The starting design was a 125-residue nanobody directed at the quinol monooxygenase YgiN from Actinomycetes.

Target sequence: MPEVNVVAVIKAREGKGDELATALTGLANATHGEGGCIHYSLHRGLQDADTFVTVEKWGSQQDLEGHMAAPHMQAAISQFQSLLAGAPTIIPLGAISLDDAEKGIF

Starting nanobody: QVQLQESGGGLVQPGGSLRLSCAASGFTIKLFVMGWFRQAPGKEREFVAASNPSDGSTNYADSVKGRFTISTDNAKNTVYLQMNSLNSGDTAVYYCAASFFRIFPFLSRAFVSYWGQGTQVTVSS

The predicted pose of the binder on its target:
Amino acid sequence: MPEVNVVAVIKAREGKGDELATALTGLANATHGEGGCIHYSLHRGLQDADTFVTVEKWGSQQDLEGHMAAPHMQAAISQFQSLLAGAPTIIPLGAISLDDAEKGIF
Amino acid sequence: QVQLQESGGGLVQPGGSLRLSCAASGFTIKLFVMGWFRQAPGKEREFVAASNPSDGSTNYADSVKGRFTISTDNAKNTVYLQMNSLNSGDTAVYYCAASFFRIFPFLSRAFVSYWGQGTQVTVSS
């Protein structure tokens, strides 16, 4: 089963950036406990502190789907409704092979 | 408690029209990608249409493009599916769906957070 990379873009409602950062940190920490999670990092915009990005790698499409159905994800959906400006954008990705395996992968 | 309640299904002749409604409670549709799926007997549930209320973008399955229109009313917390030029291939149970996530480029069945109970649409000659 091929690995799946993901970029997610999440935008906080005005005034909710710090609260969202805390909530996303909790979600990320819970997500690291999933066996299918190879990488999951959380980033905050340098020019827009209300923008957050996750960079993710999952062992398979099935692992990503299990993550989306996980109890900590369901709890996060309920918590996030008051914090978000809109639906997070999820972009599933397949890696393109590059010459430098260290610099070309995460 | 989250609920999606579909209405507007029924029996219609080929070439006819129906408008489906889906009233949401327990969450605000503005924060979700709203859409419609359908399931014919013996088949898997398939994507029909999706709308992102925050920017108004829409996507349709090829089999319904030009005939079906998805729309939303954020004030009523309701999503609609206008179905025109219906044919026998459109006979199915239609399900309202909400996804917390905007999955590029389509609303994927696997990422739907909330489903409605379904409404039957029957196109018979």
């Amino acid at each position: 089963m091929p690995e799946v990379n993901v970029v997610a873009v999440i935008k906080a409602r005005e005034g909710k950036g710090d609260e969202l950062a805390t909530a996303l940190t909790g979600l990320a920490n819970a997500t690291h406990g999933e066996g299918g999670c190879i990488h999951y990092s959380l980033h905050r915009g340098l020019q827009d502190a209300d923008t957050f990005v996750t960079v993710e790698k999952w062992g398979s499409q099935q692992d990503l789907e299990g993550h989306m159905a996980a109890p900590h994800m369901q709890a996060a959906i309920s918590q996030f409704q008051s914090l978000l400006a809109g639906a997070p954008t999820i972009i599933p990705l397949g890696a393109i092979s590059l010459d430098d395996a260290e610099k070309g992968i995460f | 408690q989250v609920q999606l309640q579909e209405s507007g299904g029924g029996l219609v002749q080929p070439g006819g029209s129906l408008r489906l409604s889906c009233a949401a409670s327990g969450f605000t549709i503005k924060l979700f990608v709203m859409g419609w799926f359908r399931q014919a007997p013996g088949k898997e549930r398939e994507f029909v249409a999706a709308s992102n209320p925050s920017d108004g973008s829409t996507n349709y399955a090829d089999s319904v493009k030009g005939r079906f229109t998805i729309s939303t009313d954020n004030a009523k917390n309701t999503v609609y599916l206008q179905m025109n030029s219906l044919n026998s291939g459109d006979t199915a149970v239609y399900y309202c769906a909400a996804s917390f996530f905007r999955i590029f480029p389509f609303l994927s069945r696997a990422f739907v957070s909330y489903w409605g109970q379904g409404t039957q649409v029957t196109v018979s000659s």

Residues are numbered sequentially along each chain, without an antibody numbering scheme. All structures and binding changes were computed, and none was measured.

The nanobody sat across a largely nonpolar surface. In its CDR1, L31 lay against target Q81 and G86, and F32 against I77 and Q81. In CDR3, F100 and F101 covered the target's helical residues M68, M73, I77 and F80, along with nearby L84, P88 and I90. The backbone of binder R102 hydrogen-bonded to target P88 and I90, and that of binder F104 to I90. Binder I103 rested on target I90 and P92, while A110 and F111 met the helix around target E65.

When it came to K30F+L31I+S113N, predicted binding improved. In CDR1, K30 had made no lasting contact, whereas F30 lay against target R13 and A85, plausibly because a neutral ring suits an arginine neighbor better than another positive charge does. I31 kept target Q81 and G86 and added L84. N113 in CDR3 only grazed the target, as serine had. The replacements could not be credited separately, and together they became the current lead.

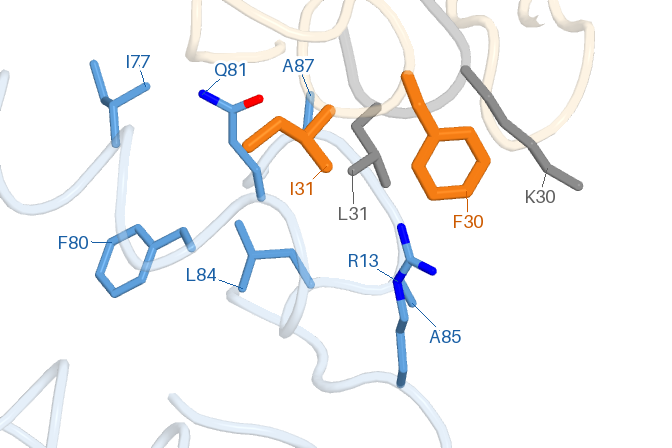
L31I and K30F near target R13, Q81, L84 and A85, with old side chains in gray, new ones in orange and target residues in blue. Here and below, any dashes link polar atoms that lie close in one sampled model; the text follows the consensus of the predictions, so the two can differ.

Following P105G, the nanobody was predicted to bind more strongly. Neither residue at this CDR3 position made steady contact, and binder I103 lost its hold on target P92, so the contacts did not explain the gain. Glycine may have let the loop relax. It was carried forward.

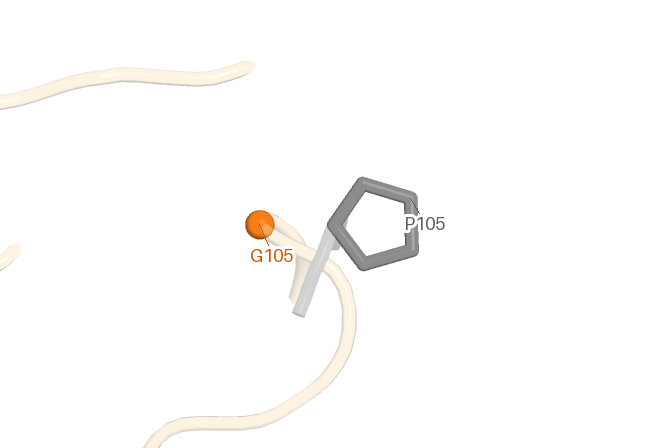
P105G, with no target residue close enough to be drawn.

The F30P+F101L mutant was predicted to bind far worse. It could not be placed on the target with confidence, so its contacts were unknown. It gave up the ring beside target A85 and the CDR3 ring that had covered target M68, M73 and I90. Either loss could have been responsible.

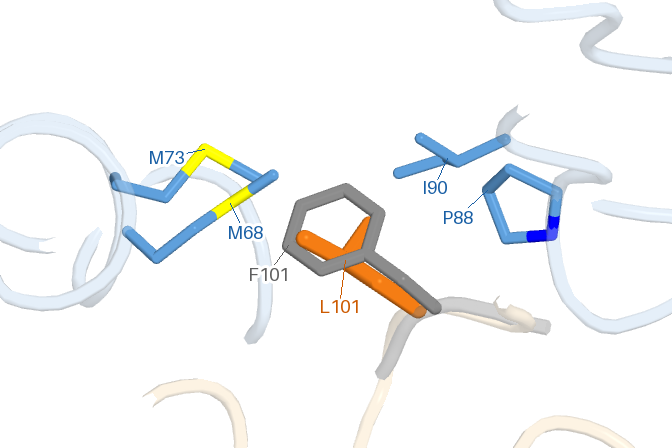
F101L beside target M68, M73, P88 and I90.

With I103T+F106P, the nanobody was expected to bind more tightly. In CDR3, the smaller, more polar T103 only brushed target I90, where isoleucine had packed, and position 106 made no steady contact before or after. Binder F111 also left target L64, and Y114 lost a hydrogen bond to Q74. The gain was not evident from these contacts, but both replacements joined the current lead.

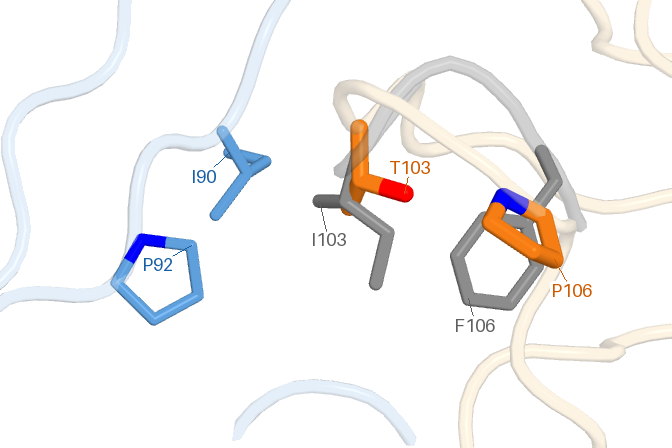
I103T and F106P, with target I90 and P92.

The F30R+I31V+F100L mutant, set against the current lead, was a weaker binder in the prediction. R30 brought a positive charge close to target R13. The shorter V31 lost target F80 and L84, although its backbone gained a hydrogen bond to A87, and L100 kept the partners of phenylalanine. Repulsion and thinner CDR1 packing were both plausible causes, and the mutant was set aside.

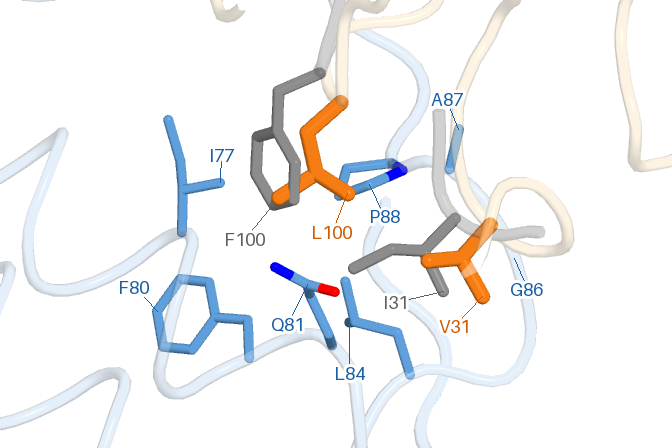
I31V and F100L among target I77, F80, Q81, L84 and P88.

For F100V, predicted binding got worse. The phenylalanine had spanned target I77, F80, L84 and P88, but valine reached only I77. CDR1 also shifted, with F30 leaving target R13 and A85. As a lone replacement, this suggested that the nonpolar patch needed a side chain long enough to cover it.

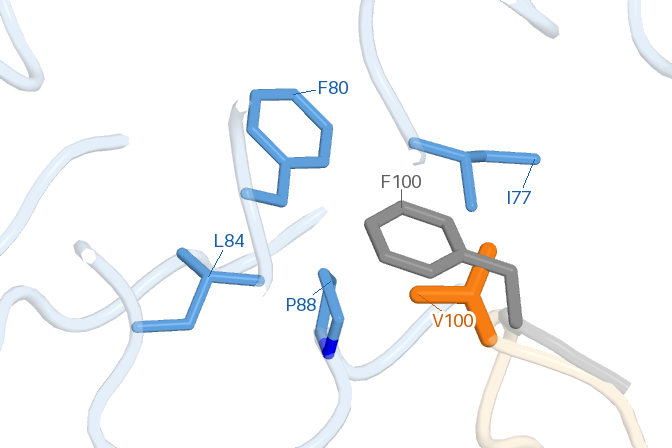
F100V facing target I77, F80, L84 and P88.

Following S54I, modelled binding was far weaker. In CDR2, serine had skimmed the target loop from A85 to A87. Isoleucine packed against G86, but binder T28 lost its packing on target Q81, and F30 lost R13 and A85. The branched side chain probably took up room that CDR1 needed to seat itself.

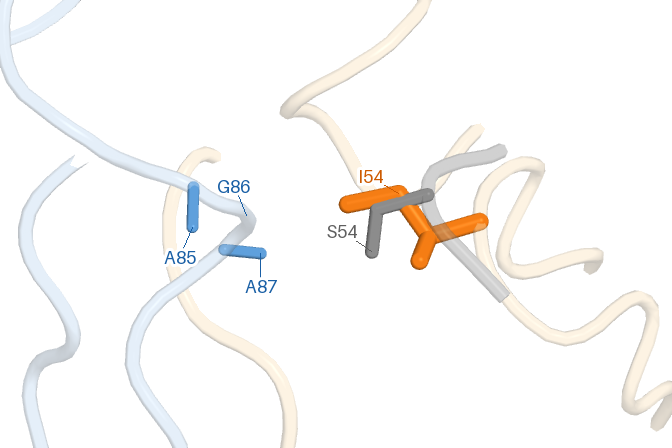
S54I next to target A85, G86 and A87.

The F30W+N113D+Y114R mutant was predicted to bind worse. W30 kept target A85 and hydrogen-bonded to its backbone, but no longer packed on R13. In CDR3, D113 and R114 only grazed target Q74, giving up the light contact their predecessors had made with I77. The new hydrogen bond apparently did not offset the other changes.

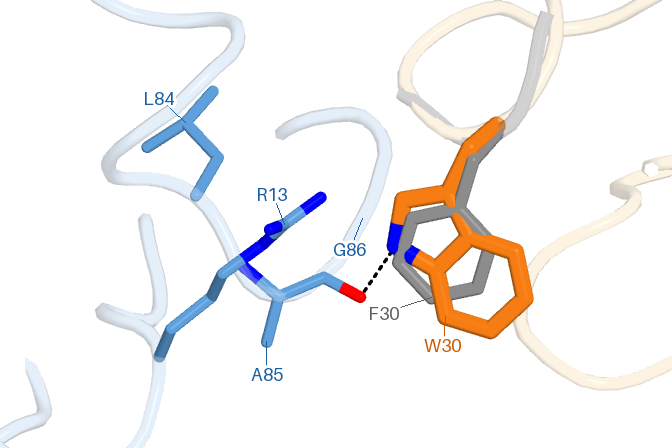
F30W near target R13, L84, A85 and G86.

With F30R+F104E+L107G, the nanobody was expected to bind less tightly. R30 again stood near the like charge of target R13, despite finding a hydrogen bond to the backbone of Q81. In CDR3, E104 gave up the packing of phenylalanine on target T89 and I91, while position 107 made no steady contact in either form. The loss could not be assigned to any one replacement.

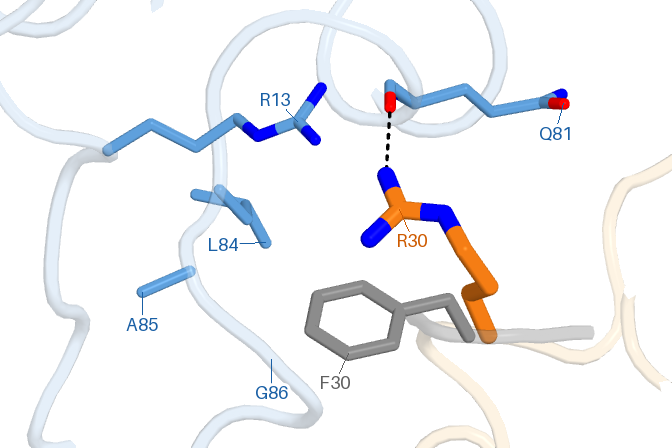
F30R among target R13, Q81, L84, A85 and G86.

Compared with the current lead, F30N+F100M+F111W was a weaker predicted binder. In CDR3, W111 extended from target M68 to L64, I90 and P92. However, N30 made no steady contact, M100 lost target P88, and binder I31 slipped off L84. Broader coverage at one end of the site seemed not to compensate for losses at the other.

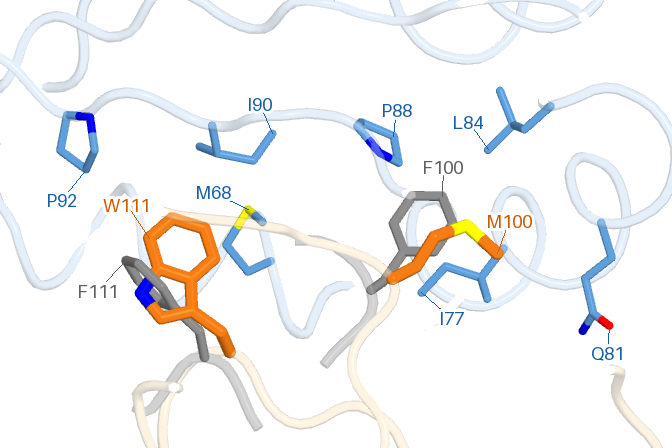
F100M and F111W, with target M68, I77, L84, P88, I90 and P92.

When it came to I31L+F100L, predicted binding fell sharply. No reliable pose emerged. Both original side chains had rested on target F80 and L84, so reshaping them together may have undermined a shared hydrophobic cluster, even though leucine is itself nonpolar.

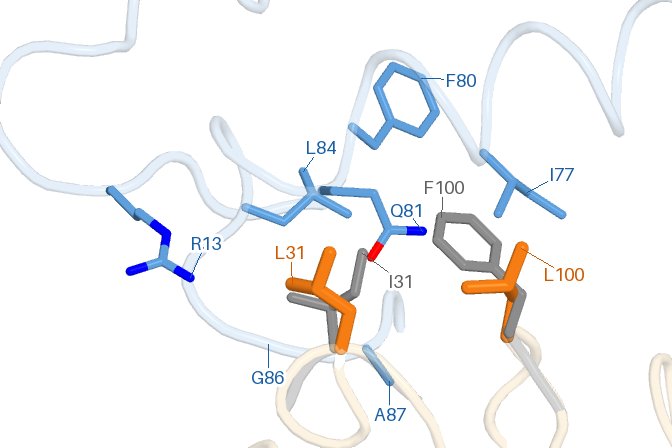
I31L and F100L, laid onto the earlier design's pose, near target I77, F80, Q81 and L84.

Following I31F+N113L, the nanobody was predicted to bind much more weakly. F31 retained only target Q81, losing F80, L84 and G86, and its neighbor F30 came away from target R13 and A85. L113 remained as peripheral as asparagine had been. The likeliest reading was that a ring did not fit the space isoleucine had filled.

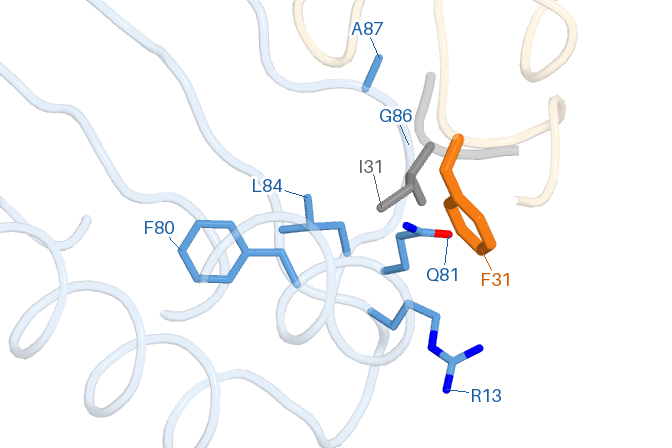
I31F near target F80, Q81, L84 and G86.

The V33F mutant was predicted to bind worse. At this CDR1 position, phenylalanine merely grazed target A87, as valine had, while binder F30 lost target R13. The extra bulk found no new surface there and may have disturbed the loop.

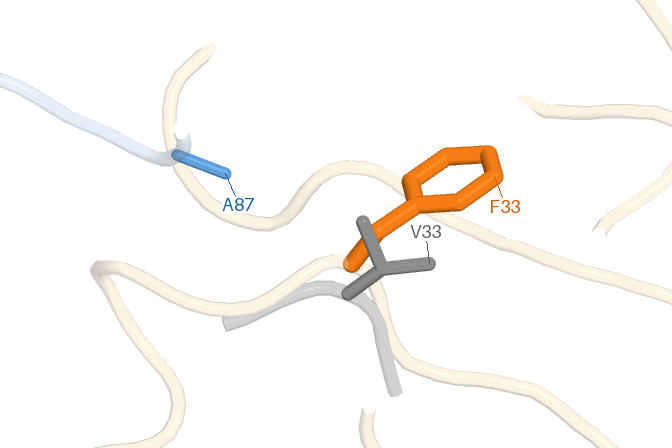
V33F beside target A87.

With N52R+F100Y, the nanobody was expected to bind less tightly. In CDR2, R52 reached the backbone of target A87 with a hydrogen bond, where asparagine had made no steady contact. Y100 hydrogen-bonded to target Q74 and kept I77, but abandoned F80, L84 and P88. Its hydroxyl may have drawn the ring off the nonpolar patch, a cost that the new polar contacts did not appear to repay.

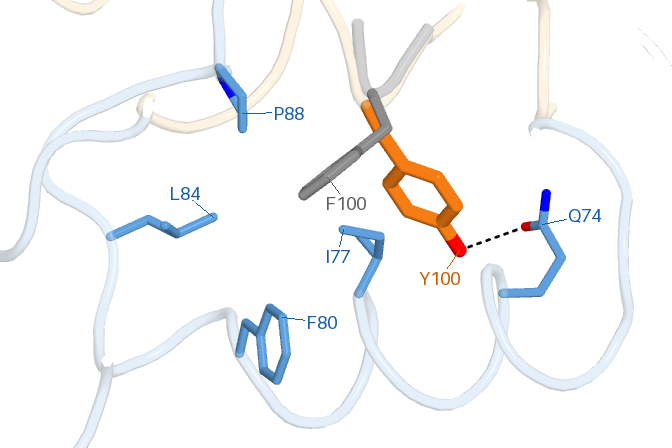
F100Y with target Q74, I77, F80, L84 and P88.

The F104E+R109E mutant, set against the current lead, was a stronger predicted binder. E104 again surrendered the packing on target T89 and I91, and position 109 in CDR3 made no steady contact with either charge. Direct contacts thus offered no explanation, though the added negative charge might have altered the loop. The ring at 104 was evidently dispensable in this pairing, and both replacements were carried forward.

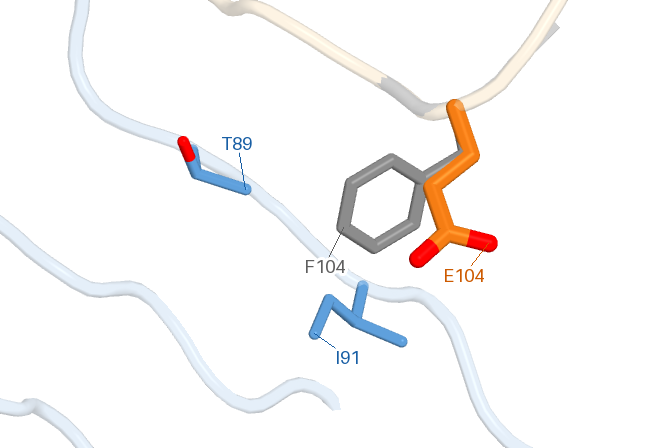
F104E near target T89 and I91.

For T28L+F30T+F100W, predicted binding became much worse. W100 kept the partners of phenylalanine and added target M73 and A76. CDR1, however, loosened. L28 kept a backbone hydrogen bond to target Q81 but lost the packing, T30 only brushed target G86 and A87, and binder I31 left F80. Wider contact at position 100 was not enough, although tryptophan's own effect remained unresolved.

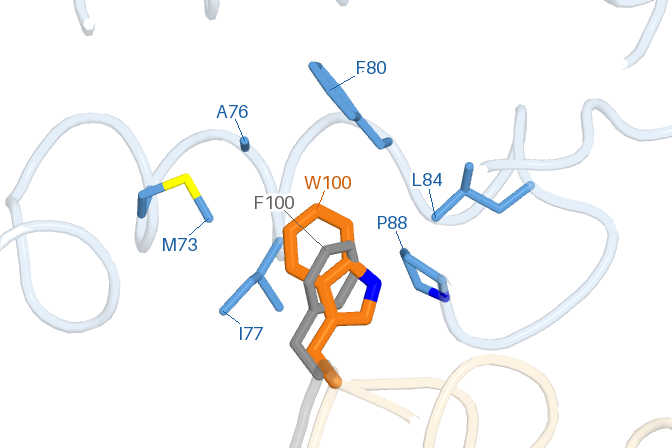
F100W among target M73, A76, I77, F80, L84 and P88.

Following F32Y+S54D+R102Q, modelled binding was far weaker. The complex had no dependable pose, leaving the cause uncertain. The replacements added a hydroxyl to the ring that had met target I77, put a charge beside the target loop around G86, and shortened the side chain that had lain on target A87.

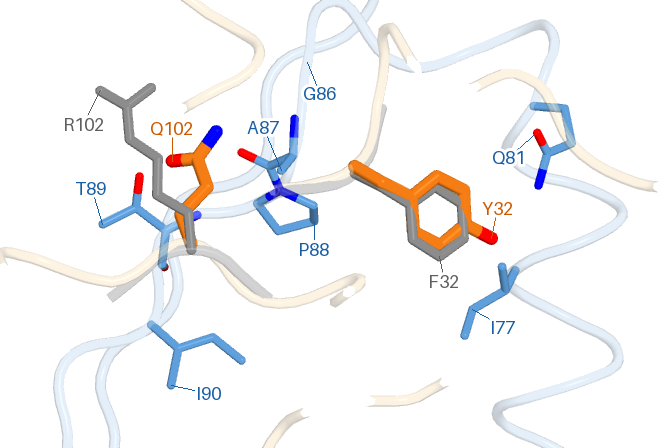
R102Q and F32Y, laid onto the earlier design's pose, near target I77, Q81, A87, P88 and I90.

The I31V+V33I+F100Y mutant was predicted to bind far worse. I33 gained packing on target A87, but V31 lost F80, and Y100 lay on M73 and I77 instead of reaching F80, L84 and P88. Neither position now covered target F80, which plausibly contributed to the large decline.

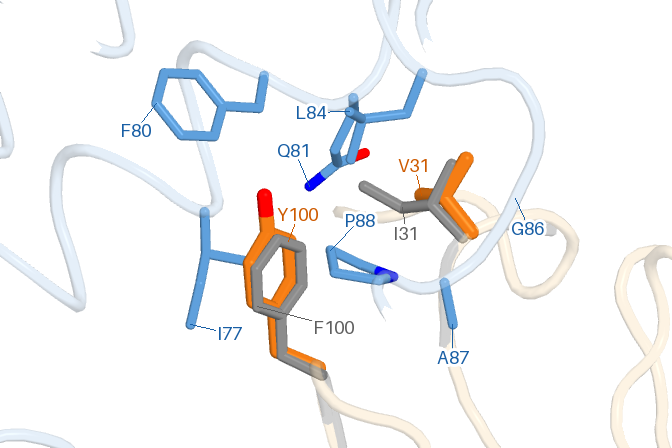
I31V and F100Y around target I77, F80, L84 and P88.

With R102H, the nanobody was expected to bind less tightly. The backbone hydrogen bonds to target P88 and I90 survived, but the side chain's packing moved from A87 to T89. The side chain therefore mattered too, perhaps because the long, flexible arginine lay along the target loop better than a short ring could.

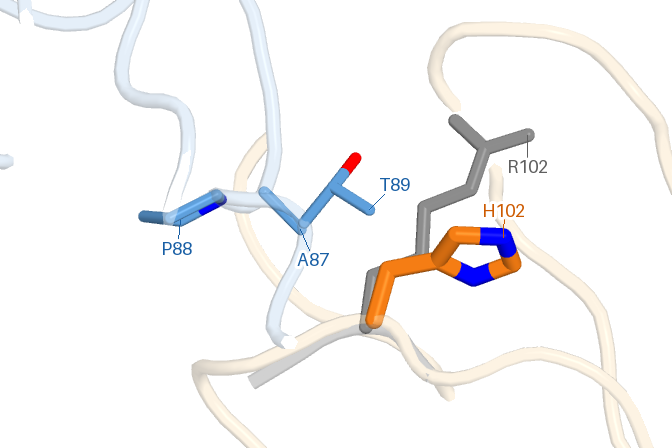
R102H beside target A87, P88 and T89.

The best design overall was the one completed by F104E+R109E, carrying K30F+L31I+I103T+F104E+P105G+F106P+R109E+S113N. It was predicted to bind far better than the starting nanobody, with moderate confidence in the modelled interface.

Final nanobody: QVQLQESGGGLVQPGGSLRLSCAASGFTIFIFVMGWFRQAPGKEREFVAASNPSDGSTNYADSVKGRFTISTDNAKNTVYLQMNSLNSGDTAVYYCAASFFRTEGPLSEAFVNYWGQGTQVTVSS

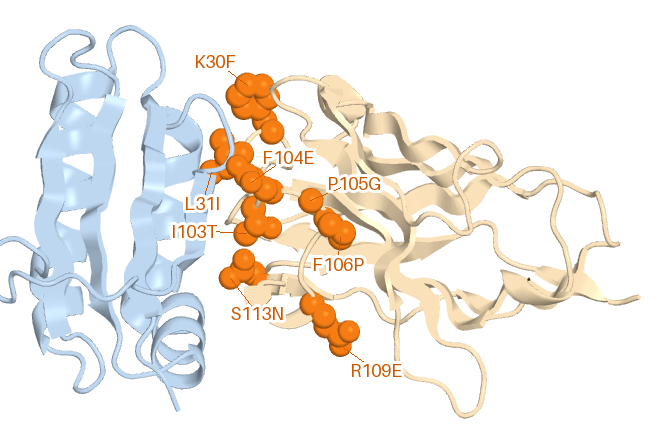
The whole final complex, with the target in pale blue, the binder in pale orange and side chains that differ from the start as orange spheres.

For this target, the predictions favored close nonpolar coverage of I77, F80, L84 and P88, supplied by phenylalanine at binder position 100 and supported by I31 and F32. They favored a neutral ring at 30 against target R13 and A85, although that position was never changed alone. Binder F101 and F111 covered the neighboring surface around target M68, and R102 joined backbone hydrogen bonds to target P88 and I90 with side-chain packing on A87. At the rim, binder T28 and Y114 hydrogen-bonded to target Q81 and Q74. The CDR3 stretch from 103 to 109 accepted smaller, polar or acidic residues at several positions, for reasons the contacts left unclear.

The predictions disfavored a short side chain at 100, added bulk at 33 or 54, and histidine at 102. On the less direct evidence of combined replacements, they also disfavored a positive charge at 30, a ring at 31 and tyrosine at 100. New hydrogen bonds or broader packing elsewhere did not make up for loosening CDR1 or uncovering the patch around target F80 and L84.